Interviewer: The target is a heavy-metal-associated domain from an alphaproteobacterial protein, and the binder is a nanobody, numbered sequentially along its chain.

Target: MKLCIPDMSCSHCVMAIEKAVLAAEPAAVVACDLEKRIVEISSLRQPDNILRVIRDAGYEPTTLVSN

Starting nanobody: QVQLVESGGGLVQAGGSLRLSCAASGATSSIIKITWFRQAPGKEREFVAAVNSFTGVTTYLPSVKGRFTISRDNAKNTVYLQMSSLKPEDTAVYYCGGADIRLMGSPDVYHYWGQGTQVTVSS

Predicted complex (target, then binder):
């Protein structure tokens, strides 16, 4: 799952987003590209829970659809 | 190709300590996360602790938080799990799993696995 997070502007934002996702799904893998404002998440769980915890952390993710 | 090798398991009495090692070799520069799991007989594999190699963020299973510490030695490409105040319920085979950033988008969350190391805690 790839997300665009425009407000992810610094390394502290990256860590906050990662911690929020991992609090819900500790085995998930979170990869952030701060320059592109893109987060990729690998998880066995439903995407809606991931989006909700990122929003609760104060960010507005947009799901990126790949071809 | 990446190979993970666990070591440091053994038999220890309750209240004792062990340090597990997960040594990574091969093309390891793209490994984003090393995670410890454990599996006791008759139980499902459970998450224990993880460290992200790029961000340094660590997470722990609540029942081991405060007793186990995960750390990484960058020079040795090795992740350690320091286990203290061990209890009989910690008895399991401990595995490390590695996630490769270049393989994200595949169906597997973790792409590399070690063979496991046995930890036995006696009362």
């Amino acid at each position: 799952m790839k997300l665009c997070i425009p407000d992810m502007s610094c390394s502290h934002c990256v860590m906050a987003i990662e911690k929020a996702v991992l609090a819900a799904e500790p085995a998930a893998v979170v990869a952030c590209d701060l320059e592109k404002r893109i987060v990729e998440i690998s998880s066995l769980r439903q995407p809606d829970n991931i989006l909700r915890v990122i929003r609760d952390a104060g960010y507005e993710p947009t799901t990126l659809v790949s071809n | 190709q990446v190979q993970l090798v666990e070591s440091g398991g053994g038999l220890v009495q309750a209240g004792g300590s062990l340090r597990l090692s997960c040594a990574a070799s091969g093309a390891t520069s793209s490994i984003i996360k090393i995670t410890w799991f454990r599996q006791a007989p008759g139980k499902e594999r459970e998450f224990v602790a993880a460290v992200n190699s790029f961000t340094g963020v660590t997470t722990y299973l609540p029942s081991v938080k405060g007793r186990f510490t995960i750390s990484r030695d960058n020079a040795k490409n090795t992740v350690y799990l320091q286990m203290s105040s061990l209890k009989p319920e910690d008895t399991a085979v401990y595995y490390c799993g590695g996630a490769d950033i270049r393989l994200m988008g595949s169906p597997d969350v973790y792409h590399y696995w070690g063979q496991g190391t046995q930890v036995t805690v006696s009362s």

Where is the site?

Designer: It spans a target helix carrying E18 and L22, a loop with P26 and A27, and strands carrying V29, A31 and E40. All structures and binding effects here come from computation, not measurement.

Interviewer: In the binder's CDR2, T55 packs against and hydrogen-bonds to target E18. Which way does affinity move with T to L at position 55?

Designer: Predicted affinity stays put. Leucine rests on target M15, while binder residues 55 and 52 both lose their bonds to E18. Hydrophobic contact may offset the polar loss.

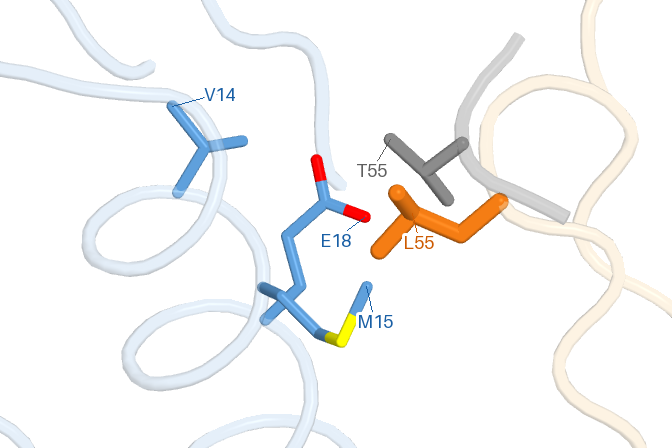
T to L at position 55 with target V14, M15 and E18; old side chains are gray, new ones orange and target residues blue. In every panel, a dashed line is a polar contact in that particular model; the description keeps to bonds found in a majority of the models.

Interviewer: G105, in CDR3, grazes target E40 and S42. Would binding suffer with G to H at position 105?

Designer: No, it is predicted to hold steady. Histidine only brushes E40, so it probably adds little.

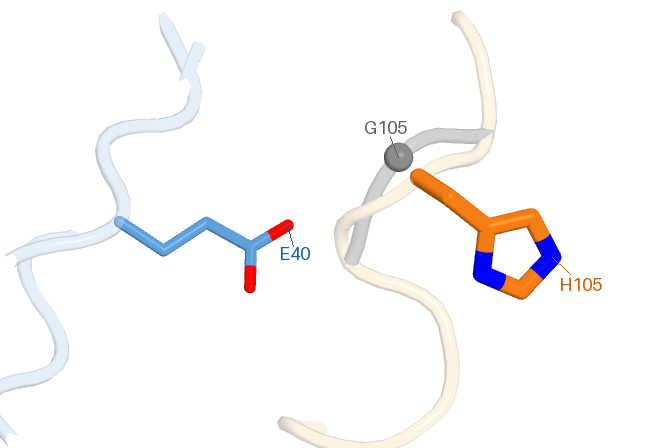
G to H at position 105, with target E40.

Interviewer: CDR3's V109 lies against target S42, S43 and L44. Does V to K at position 109 gain binding?

Designer: No, predicted binding falls sharply, and no reliable complex emerges. A long, charged side chain may fit poorly where compact valine sits.

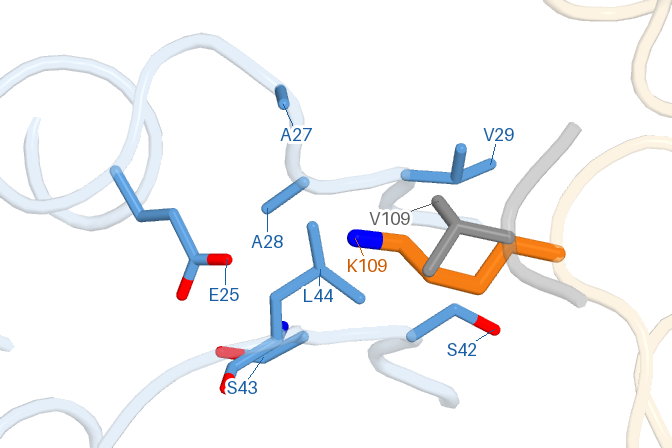
V to K at position 109, with target S42, S43 and L44.

Interviewer: V57, in CDR2, touches target E18 and K19. Does V to F at position 57 bind better or worse than the parent, our best design so far?

Designer: About the same, by prediction. The ring keeps both contacts and reaches L22, so there seems to be room for bulk but no reward.

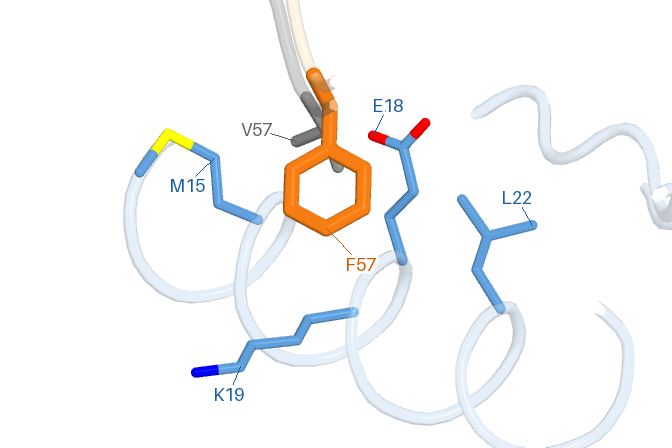
V to F at position 57, with target E18, K19 and L22.

Interviewer: Now T to M at position 55, T to I at 59 and G to H at 105. The old residues touch target E18, touch L22, and skim E40 and S42, respectively. Where does affinity go?

Designer: Nowhere, in the model. Methionine trades E18 for M15, isoleucine adds P26, and histidine hardly engages. Small effects could be cancelling.

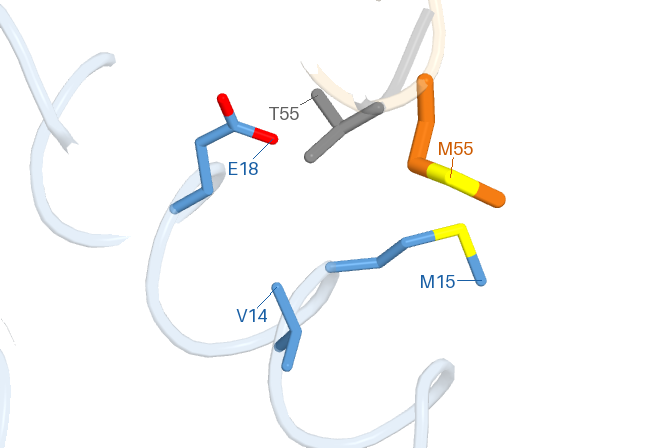
T to M at position 55, with target V14, M15 and E18.

Interviewer: Back to G105, at the fringe of target E40 and S42. Would G to Q at position 105 hurt binding?

Designer: No, predicted binding is about level. Like histidine, glutamine makes only glancing contact with E40.

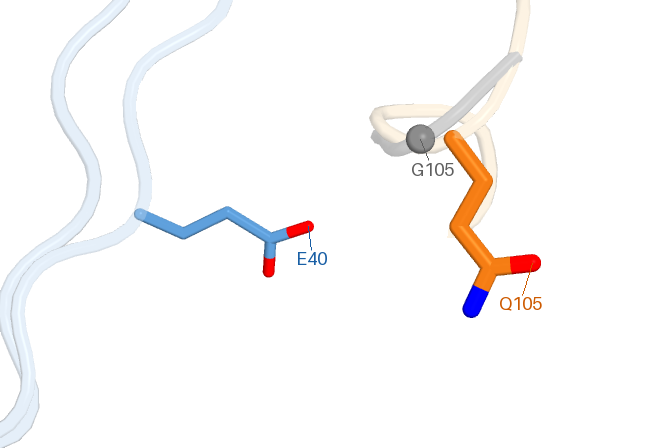
G to Q at position 105, with target E40.

Interviewer: Take T to P at position 59, I to N at 101 and Y to S at 110. T59 meets target L22, I101 meets A31, and Y110 covers A27 and V29, bonding to A27's backbone. Is this a gain?

Designer: No, it is a large predicted loss, with no trustworthy placement. Proline may distort the backbone, and the others remove hydrophobic surface, but no single change can be blamed.

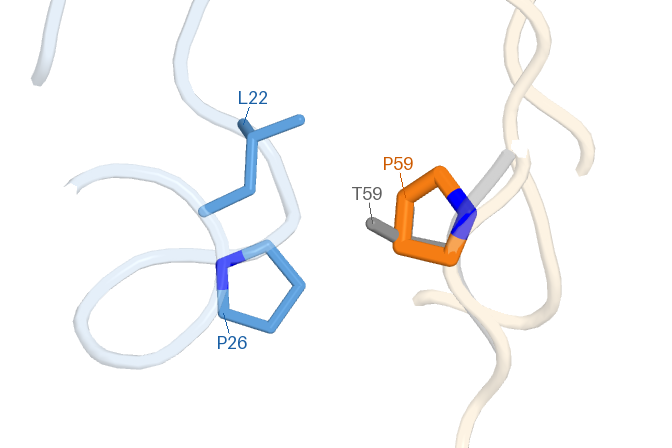
T to P at position 59, laid onto the parent's pose, with target L22 and P26.

Interviewer: Next come N to Y at position 52, A to Y at 99 and Y to V at 110. N52 hydrogen-bonds to target E18, A99 touches V29, and Y110 holds A27 and V29. Better or worse?

Designer: Better, as predicted, so this becomes the parent. Y52 lies against target E18, L22 and V30 and bonds to V30's backbone. Y99 covers V29 and A31, while V110 has no lasting contact. Binder F54 also gains target S11 and V14. The new rings plausibly bridge helix and strand, though the three changes share the credit.

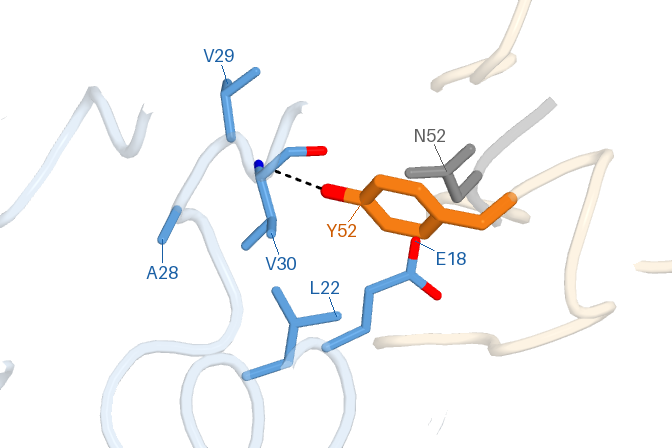
N to Y at position 52, with target E18, L22 and V30.

Interviewer: Consider K to L at position 33, Y to F at 52 and M to Y at 104. K33 and Y52 bond to the target backbone at A28 and V30, respectively, and M104 touches A31, D33 and E40. Which way does affinity move?

Designer: Far downward in the prediction, with no convincing complex. Two hydrogen-bonding groups vanish and a rigid ring arrives, so this design alone cannot identify the cause.

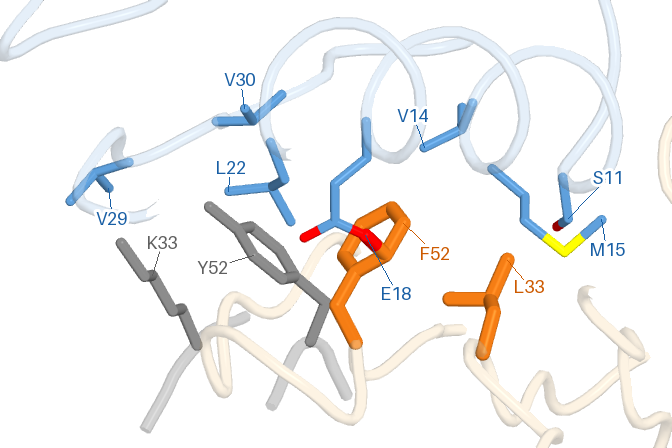
Y to F at position 52 and K to L at 33, with target E18, L22, V29 and V30.

Interviewer: Y52 packs against target E18, L22 and V30 besides making that bond. Would binding suffer with Y to F at position 52 alone?

Designer: Yes, severely, by prediction, and the binder finds no dependable position. Only the hydroxyl is removed, suggesting that its bond to V30's backbone is an anchor. This change could suffice to explain the previous design's result.

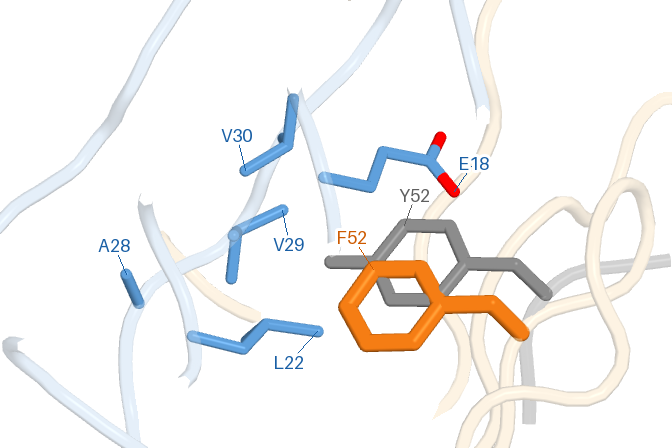
Y to F at position 52, with target E18, L22 and V30.

Interviewer: CDR3's M104 rests on target A31, D33 and E40. Does M to L at position 104 count as a gain?

Designer: No, modelled binding drops steeply and the docking becomes uncertain. Leucine is also hydrophobic, so its branched shape may be the problem.

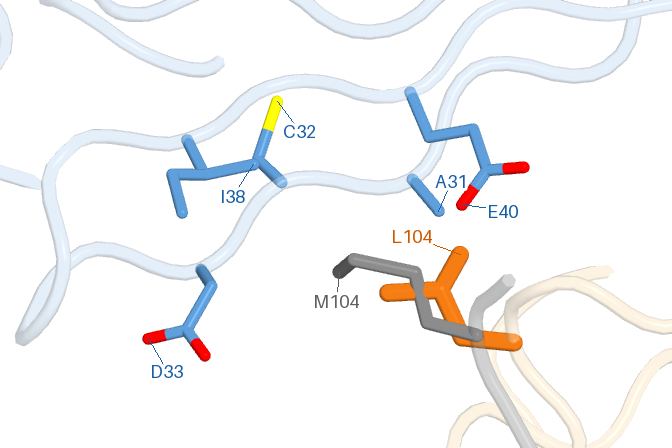
M to L at position 104, with target A31, D33 and E40.

Interviewer: CDR2's F54 contacts target S11, V14 and L34. How does F to N at position 54 compare with the parent?

Designer: It is predicted to be far worse, without a credible binding mode. Small, polar asparagine probably cannot cover that largely hydrophobic patch.

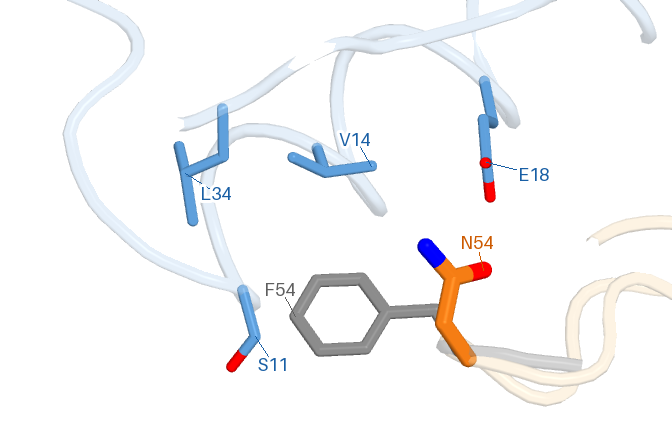
F to N at position 54, laid onto the parent's pose, with target S11, V14 and L34.

Interviewer: Return to M104, against target A31, D33 and E40. Where does M to V at position 104 take affinity?

Designer: Well down, in the model, again with no secure placement. Valine, like leucine, is branched and shorter, so methionine's flexible reach seems to matter.

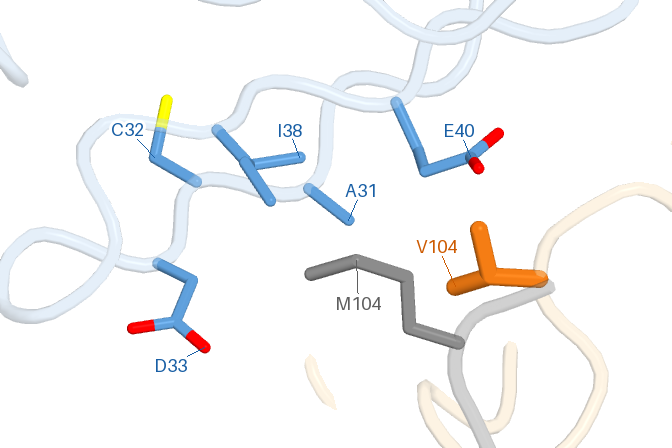
M to V at position 104, with target A31, D33 and E40.

Interviewer: T59 now touches target L22 and bonds to P26's backbone. Would T to S at position 59 cost binding?

Designer: No, predicted binding improves, and this is the new parent. Serine keeps both interactions and also packs against P26, while binder M104 reaches target I38. Dropping a methyl group may allow a closer fit.

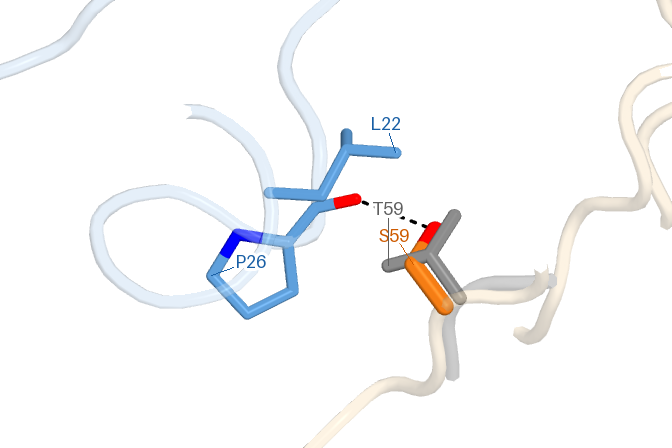
T to S at position 59, with target L22 and P26.

Interviewer: CDR1's K33 hydrogen-bonds to the backbone of target A28. Is K to I at position 33 a gain?

Designer: Yes, a predicted gain, and it carries forward. Isoleucine scarcely reaches target V29 and V30, and the packing just gained by binder S59 and M104 disappears, so contacts don't explain it. Perhaps it helps to remove a partly buried charge.

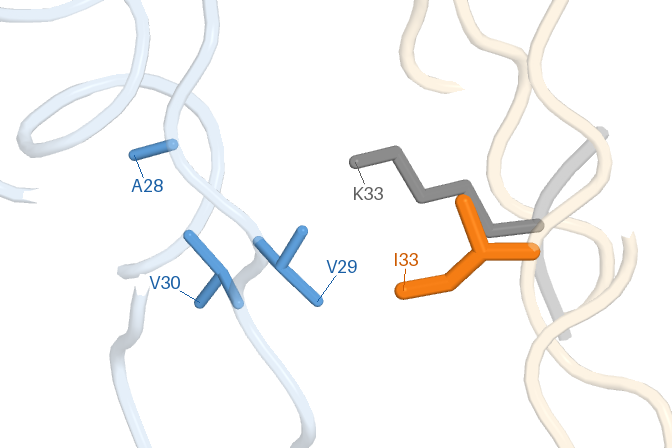
K to I at position 33, with target A28, V29 and V30.

Interviewer: G105 now bonds to target E40 through its own backbone. Is G to L at position 105 better or worse?

Designer: Worse than the parent, by prediction. Leucine packs against target K2 and the backbone bond switches there, while binder V57 loses target M15 and E18. Despite new contacts elsewhere, the bulk may shift the binder unfavorably. Histidine and glutamine were tolerated in a different parent, which lacked the E40 bond.

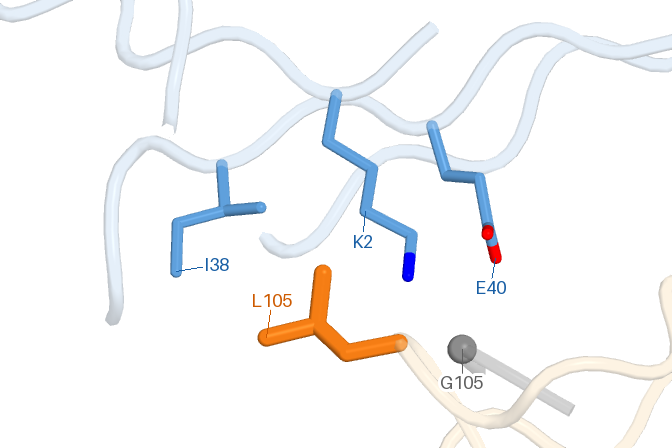
G to L at position 105, with target K2, I38 and E40.

Interviewer: Which design is best overall?

Designer: The one with K to I at position 33, N to Y at 52, T to S at 59, A to Y at 99 and Y to V at 110. Its predicted binding is far better than the start's, with moderate confidence in the interface.

Final nanobody: QVQLVESGGGLVQAGGSLRLSCAASGATSSIIIITWFRQAPGKEREFVAAVYSFTGVTSYLPSVKGRFTISRDNAKNTVYLQMSSLKPEDTAVYYCGGYDIRLMGSPDVVHYWGQGTQVTVSS

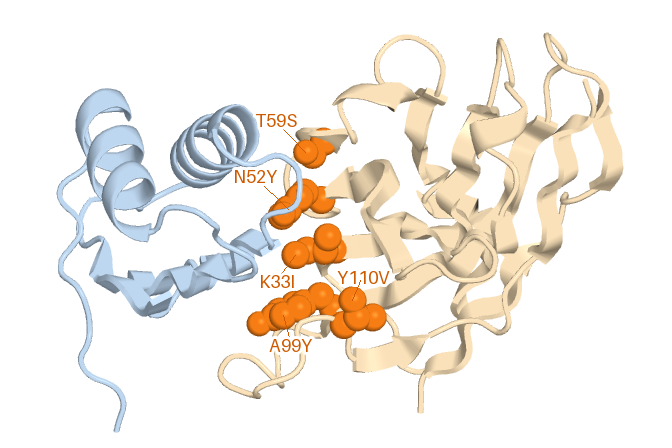
The final complex, with the target pale blue, the binder pale orange and changed side chains as orange spheres.

Interviewer: What does this target want from a binder?

Designer: The predictions favor tyrosine at binder position 52, bonding to the target's backbone at V30, and phenylalanine at 54, covering V14 and L34. They favor a small hydroxyl side chain at 59 beside P26, flexible methionine at 104 over A31 and E40, glycine at 105 and isoleucine over lysine at 33. Tyrosine at 99 covers V29 and A31, though its own contribution is not isolated. Positions 55 and 57 looked tolerant in the starting design. The predictions argue against removing the hydroxyl at 52, a small polar residue at 54, branching at 104, leucine at 105 and, at least in the starting design, lysine at 109.